Designing a minibinder for a glyoxalase-like protein

The target is a glyoxalase-like domain containing protein from Sporomusaceae, and the sequence used here may be one domain of it.

Target sequence: MENKIKYVYSTLLAKEWRNLANFYIDVFQCRPRSSEFYFSGKWLDELTRLEDAGINGIQLILPGYEDGPTIEIISYDQTSLRKHDIIPNLQGVTSLVFHVDSVDNILQKALGYGGQQFGATVTETLDNLGKFTAVYIRDPEGNIIEVVQFVK

The starting binder is a helical miniprotein of 92 residues: MREYLRKVAEKLENGEVKTLEEFVQLQRELAEKAIAFKRAVRASGKKTEEDKEIIKTFHDLVEEIIFQMGENGFEDELPFRGQPLYRARKAQ

The two are predicted to dock like this:
Amino acid sequence: MENKIKYVYSTLLAKEWRNLANFYIDVFQCRPRSSEFYFSGKWLDELTRLEDAGINGIQLILPGYEDGPTIEIISYDQTSLRKHDIIPNLQGVTSLVFHVDSVDNILQKALGYGGQQFGATVTETLDNLGKFTAVYIRDPEGNIIEVVQFVK
Amino acid sequence: MREYLRKVAEKLENGEVKTLEEFVQLQRELAEKAIAFKRAVRASGKKTEEDKEIIKTFHDLVEEIIFQMGENGFEDELPFRGQPLYRARKAQ
């Protein structure tokens, strides 16, 4: 009768999953939930509609949580590369958002670990959010991250 | 390749892999070889019956490692994807 539903993880596909996982650990304080893994099999091929699929990667606990949800960072044996950069108005799942104590501190860490600043750092007042400082950055794989602090 | 896979299968059958570090190292090694093998097959443009058998053996060994990790007390180290696979086989 009742269908129980639980959010477990979201997946980022990476060319270099180890490097991307280290970025999220070092910059955003994600923590390994699993050892690194490799999965393959007919079940995976049927699930994905791929031939001879294999996934290699790790699951990381997101900051602020004890045991999950996680972000899963993987590469496929046959990773399909996008042809265009991810931009904020590209349809689909386009960004992650982290609330932090200091946008500038996180930005400097990100730059040191292979990230890039995408847009300007801004401070604004919004009716429902109060006063905030935010910046968009890219991780080493080009994904968009919004880093937000609420100004006192 | 067949000789390597036979040796991995024997290690697992004989219970020679026991610690988390040993399982992780074996899985990493197996993954690297599986990825390289599948890429070589794709590049050749031809997948022989022997290639199919080798790929299936990779799949079977990957599943065996997951199962033995659970049996050696490392179920909680399996990613959320892997826990159903272990539990399904254990229920058999």

The site centers on target residues R33 through W43, which run from a loop through a strand and into a helix. Neighboring strands and loops, including E51 through N56, complete it. All structures and binding outcomes here are predicted by computation, and none is measured. Each candidate makes one replacement in the best design so far and is compared with that design.

1. What does Q27R, in binder helix 2, do to predicted binding? It stays about the same, so the starting design is retained. Glutamine lies against target F37 and hydrogen bonds to the backbone of target Y38. Arginine keeps the F37 contact but bonds to target S35 and the E36 backbone instead, while binder E77 loses its backbone bond to S35. The gains and losses appear to cancel.

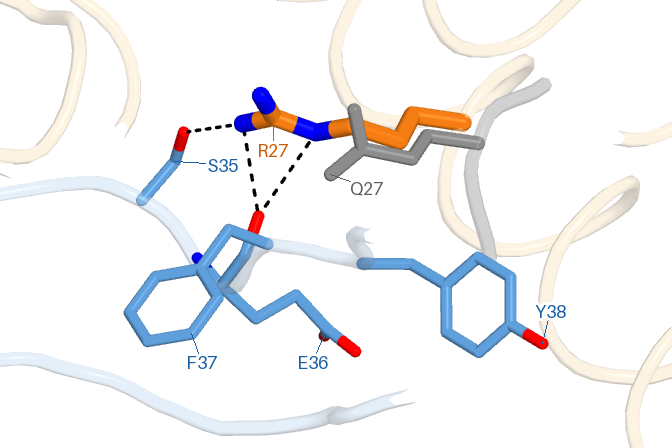
Binder replacement Q27R near target S35, E36, F37 and Y38, with the old side chain gray, the new one orange and target residues blue. Here and below, any dashes link polar atoms that lie close in one sampled model; the discussion ignores those that don't recur across predictions.

2. How does P79A, in the loop after binder helix 4, compare? It is superior by the score and becomes the best design so far. Proline rests against target S34, F37, F39 and Q59, whereas alanine only grazes R33, S34 and Q59. Binder F80 also loses its contact with R33 and its backbone bond to Q59. However, binder D76 gains a salt bridge to R33, and binder E77 adds a hydrogen bond to the target S35 backbone. Removing the rigid ring may let this segment settle into better polar pairings.

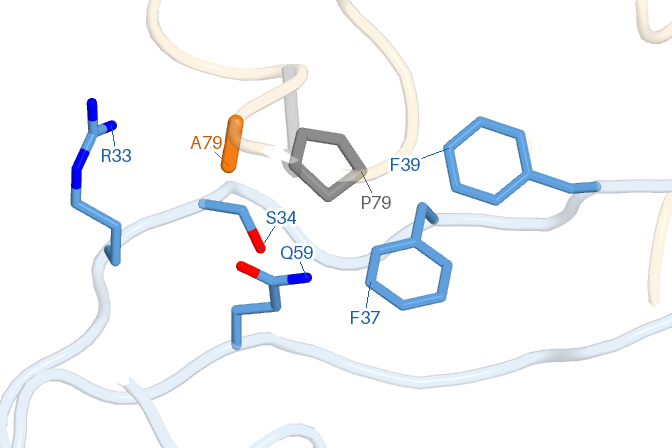
P79A with target R33, S34, F37, F39 and Q59.

3. With A79 in place, what follows from H59N in binder helix 3? Predicted binding is stronger, and the best design so far now carries P79A/H59N. Histidine sits against target S40 and G41. Asparagine preserves both contacts and adds a hydrogen bond to S40. Its compact amide seems well matched to this small, polar patch.

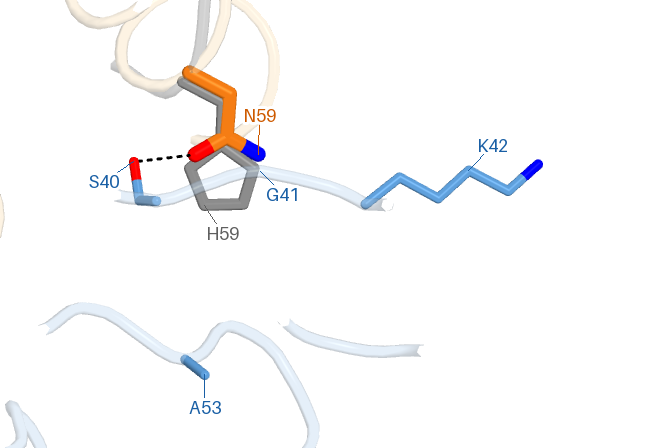
H59N with target S40, G41, K42 and A53.

4. What happens when the binder loop takes A79E? The candidate is inferior by the score, and alanine stays. In the best design so far, A79 touches target S34. Glutamate instead forms a salt bridge with target R33, while binder D76 loses both its salt bridge and its backbone hydrogen bond to that residue. The two acids probably compete for one arginine, so the new pair comes at the expense of an existing one.

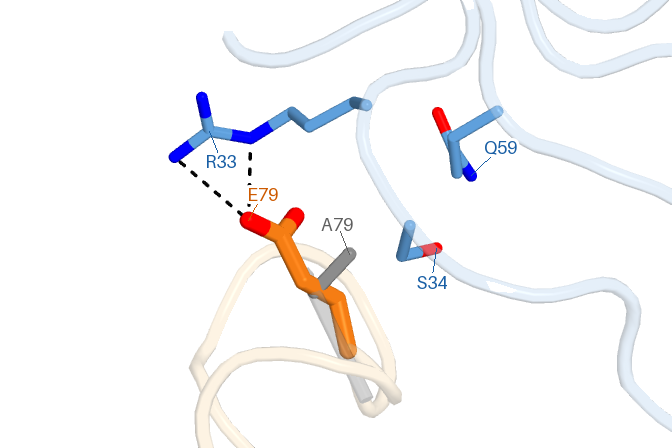
A79E with target R33, S34 and Q59.

5. How does A34L fare in binder helix 2? Predicted binding is weaker, so it is dropped. Both side chains contact target Y38, and leucine finds no additional partner. Meanwhile, binder V62 loses touch with target F39. The extra bulk may crowd the helices where they meet around the tyrosine.

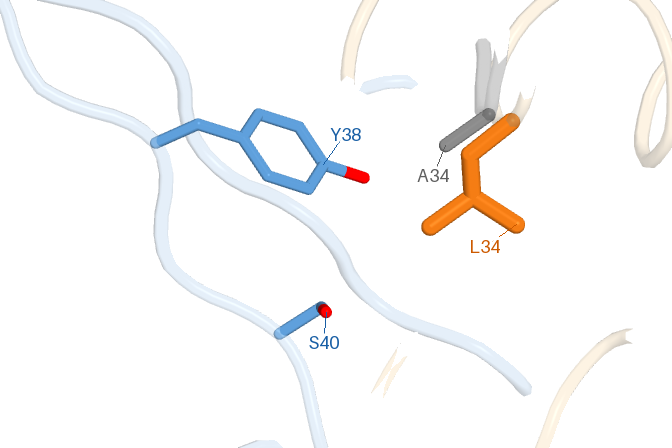
A34L with target Y38 and S40.

6. What is the effect of V62L in binder helix 3? It is inferior by the score and is set aside. Valine touches both target Y38 and F39, but leucine reaches only Y38. Binder A34 also loses Y38, and binder Q27 loses a hydrogen bond to the target E36 backbone. Both side chains are hydrophobic, so shape likely matters here, with the shorter valine fitting the aromatic pair better.

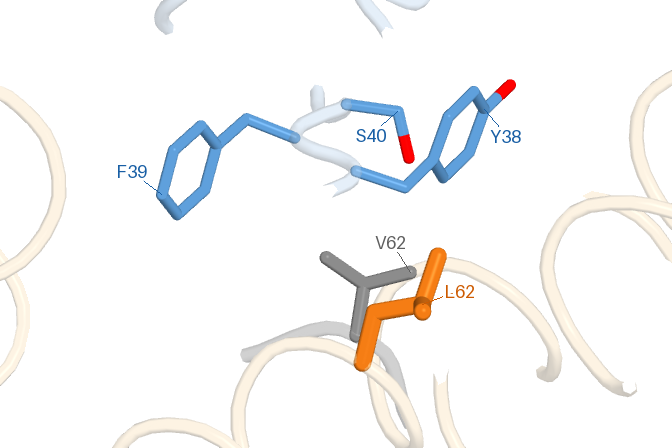
V62L with target Y38, F39 and S40.

7. Where does E77N, in binder helix 4, leave predicted binding? It is essentially unchanged, and glutamate remains. Asparagine gives up the extra hydrogen bond that glutamate makes to the target S35 backbone, but the bond between the two main chains survives. That main-chain pairing may be the more important part of the contact.

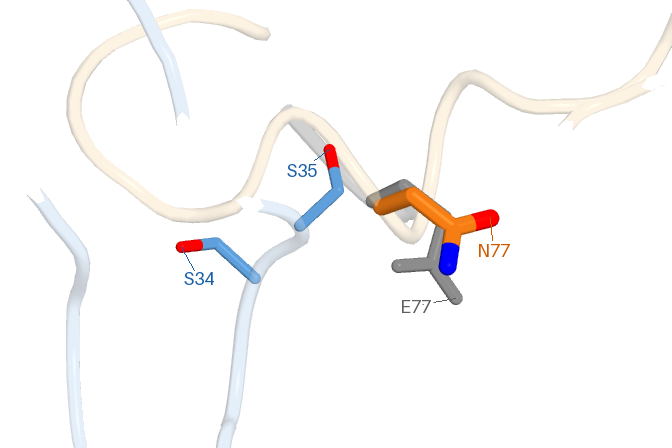
E77N with target S34 and S35.

8. How does the binder respond to Q25K in helix 2? The candidate is about level by the score and is not adopted. Neither glutamine nor lysine makes a lasting contact with the target, so the added positive charge has no evident partner there.

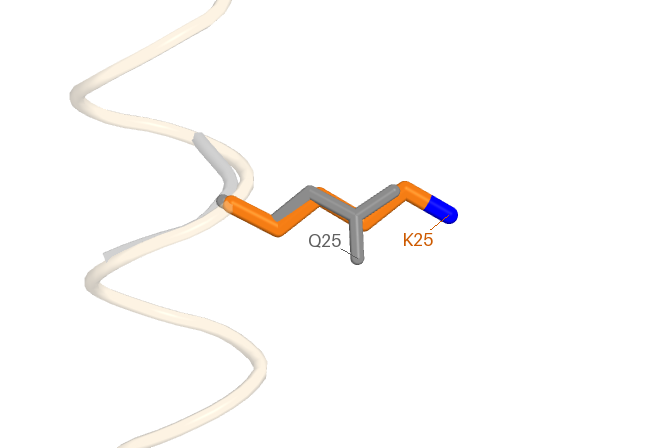
Q25K, with no target residue close enough to be drawn.

9. What comes of R28W, also in binder helix 2? Predicted binding is weaker, and arginine is kept. Arginine forms a salt bridge with target E36, although it lies near the like charge of target R18. Tryptophan removes both interactions and leans against target N56, while binder V24 and Q27 lose their contacts with E36. The salt bridge appears to be worth more than relief from the repulsion.

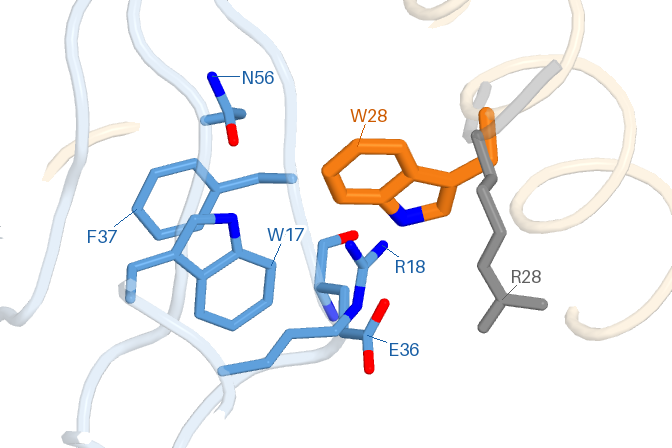
R28W with target W17, R18, E36, F37 and N56.

10. How does E77L in binder helix 4 perform? It makes little difference to the score, so the best design so far stands. Leucine, like asparagine, loses the extra bond to target S35 and keeps the main-chain pairing. Binder R81 also loses a hydrogen bond to target Y9. Since acidic, neutral polar and hydrophobic side chains fare alike, this position probably contributes mostly through its backbone.

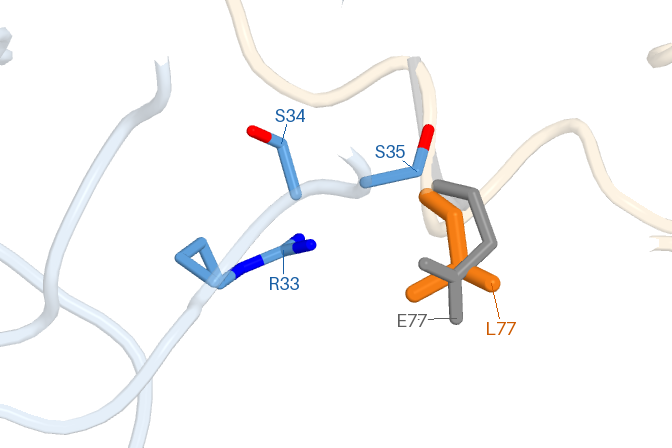
E77L with target R33, S34 and S35.

11. What does L20G, early in binder helix 2, bring? Predicted binding is much the same, and leucine stays. Neither residue has a steady contact with the target. Binder V24 and Q27 lose their contacts with target E36 at no clear cost, which suggests that those two contacts are dispensable on their own.

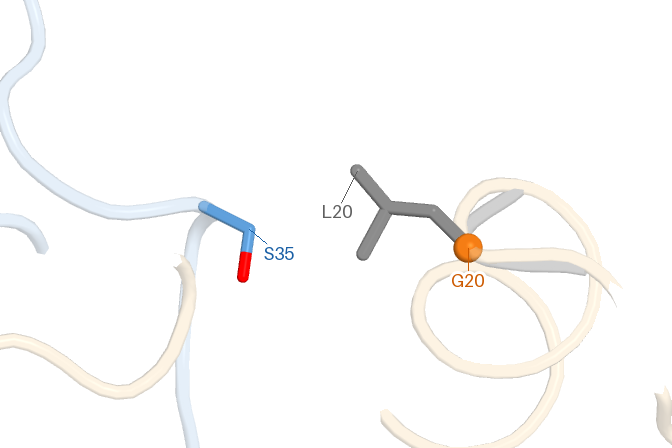
L20G with target S35.

12. What is the result of D76S in binder helix 4? Predicted binding is far weaker, and the candidate is discarded. Aspartate holds target R33 through a salt bridge and a backbone hydrogen bond, while serine scarcely reaches it. The binder shifts on the target, losing the main-chain bond from its E77 to target S35 and the contacts of its V24 and Q27 with target E36. D76 therefore seems to anchor this edge of the interface.

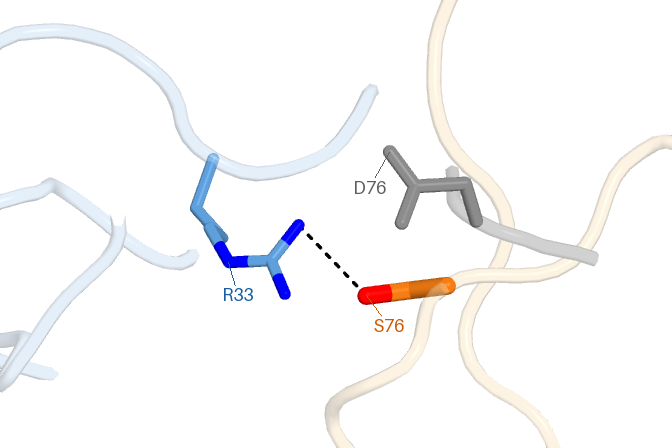
D76S with target R33.

13. How does N59Y in binder helix 3 turn out? It is markedly inferior by the score, so asparagine remains. Tyrosine still touches target S40 and G41, but trades the hydrogen bond to S40 for one to target D45. Farther away, binder D76 loses its salt bridge with target R33, and binder A79 moves from target S34 to F37 and F39. The large ring may change how the binder seats, which its new bond does not offset.

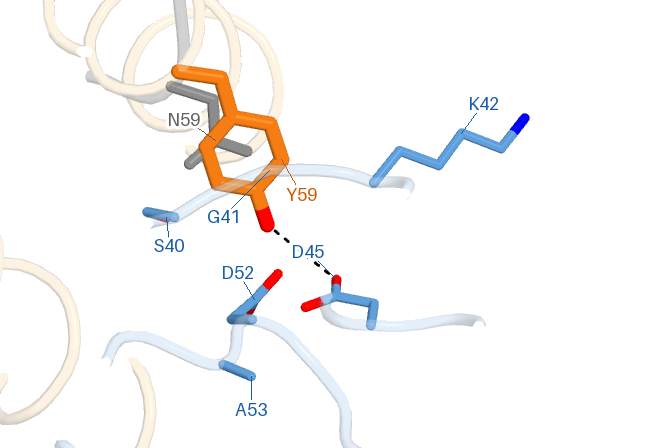
N59Y with target S40, G41, K42, D45, D52 and A53.

14. What does I55K do in binder helix 3? Predicted binding is weaker, and the replacement is not kept. Isoleucine rests against target D52. Lysine keeps that contact and adds a salt bridge, but binder K47 loses its own bridge to D52. As with A79E, the new charge seems to take over a partner that is already paired.

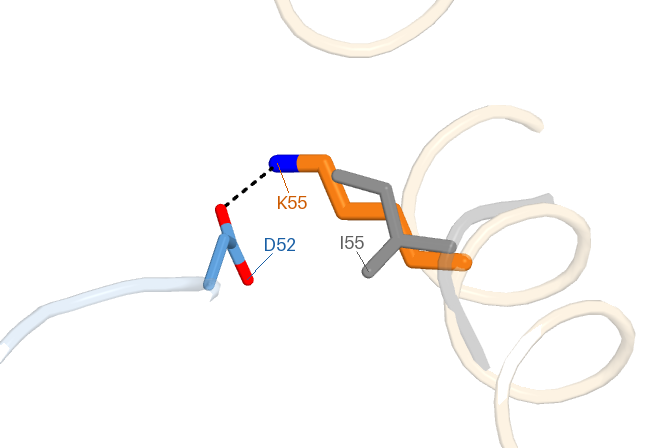
I55K with target D52.

15. How does N59S in binder helix 3 compare? It is inferior by the score and goes no further. Serine hydrogen bonds to target S40 and the G41 backbone, yet lacks asparagine's close packing against both. The salt bridge from binder D76 to target R33 and the contact from binder V62 to target F39 also disappear. Hydrogen bonding alone seems insufficient when the side chain fills less space.

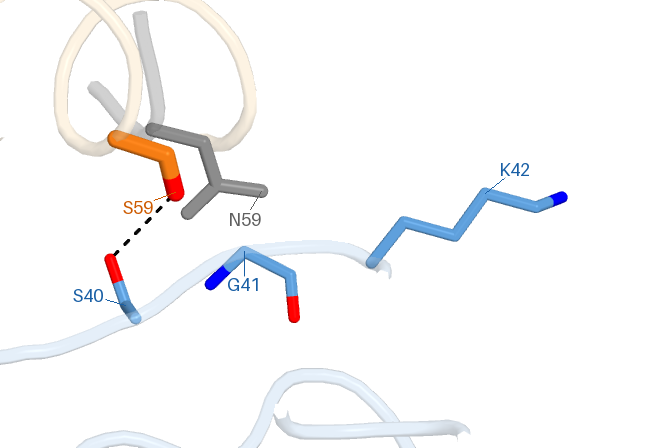
N59S with target S40, G41 and K42.

16. What about N59A at the same binder position? Predicted binding is weaker, leaving asparagine in place. Alanine touches target S40 but loses the hydrogen bond to it and the contact with G41. Binder K38 picks up a bond to S40, apparently without compensating. Of the five residues tried here, only asparagine both bonds to S40 and fits against S40 and G41, which may explain its advantage.

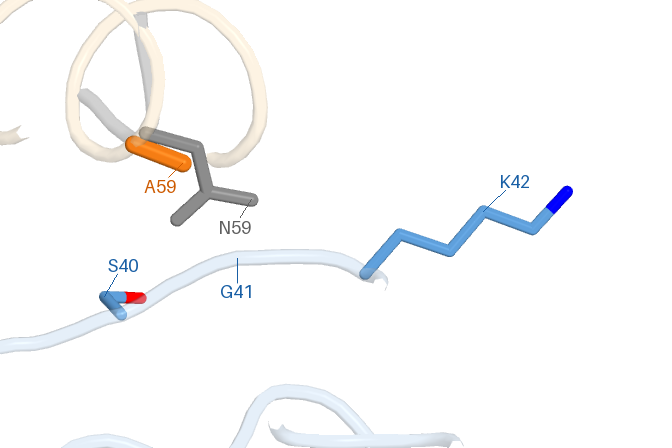
N59A with target S40, G41 and K42.

17. What follows from I66L in binder helix 3? The candidate is comparable by the score, and isoleucine is retained. Both side chains lie against target F39, and binder A79 gains a contact with target R33. Unlike position 62, this spot seems to tolerate a change in hydrophobic shape.

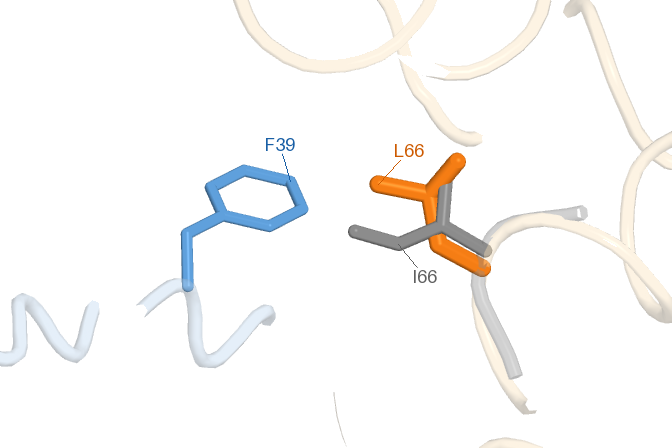
I66L with target F39.

18. How does R28Q fare in binder helix 2? Predicted binding is weaker, so arginine stays. Glutamine touches target E36 and avoids the repulsion from target R18, but cannot form a salt bridge. Binder V24 and Q27 lose E36, and binder E77 loses its main-chain bond to target S35. Together with R28W, this points to the positive charge as the useful feature.

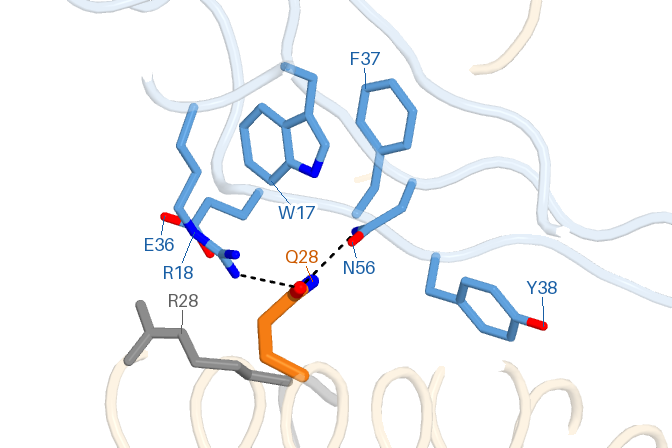
R28Q with target W17, R18, E36, F37, Y38 and N56.

The best design overall carries P79A/H59N. It is far superior to the start by the score, and its interface is predicted with confidence.

Final sequence: MREYLRKVAEKLENGEVKTLEEFVQLQRELAEKAIAFKRAVRASGKKTEEDKEIIKTFNDLVEEIIFQMGENGFEDELAFRGQPLYRARKAQ

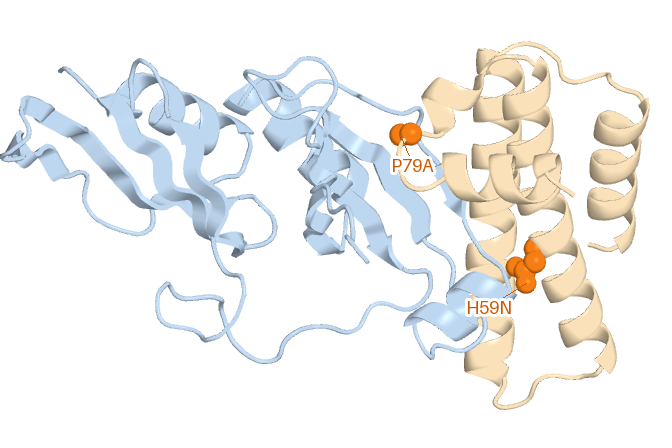
The whole final complex, with the target pale blue, the binder pale orange and the side chains that differ from the start shown as orange spheres.

The predictions favor a close hydrophobic fit around target Y38 and F39, supplied by binder A31, A34, I35, V62 and I66. They prefer alanine at 34 and valine at 62, while 66 accepts isoleucine or leucine. Binder F80, R81 and L85 extend the modelled interface toward target Y9, E72 and W43, though no candidate tests them.

Around this core, the predictions favor an acid at binder 76 for target R33, arginine at binder 28 for target E36, and asparagine at binder 59 for target S40 and G41. Alanine is preferred at binder 79, and binder 77 seems to need mainly its backbone bond to target S35. The changes to avoid are removing the charge at 76 or 28, adding bulk at 34 or 62, placing a much larger or smaller side chain at 59, and introducing charges at 55 or 79 that compete with existing salt bridges.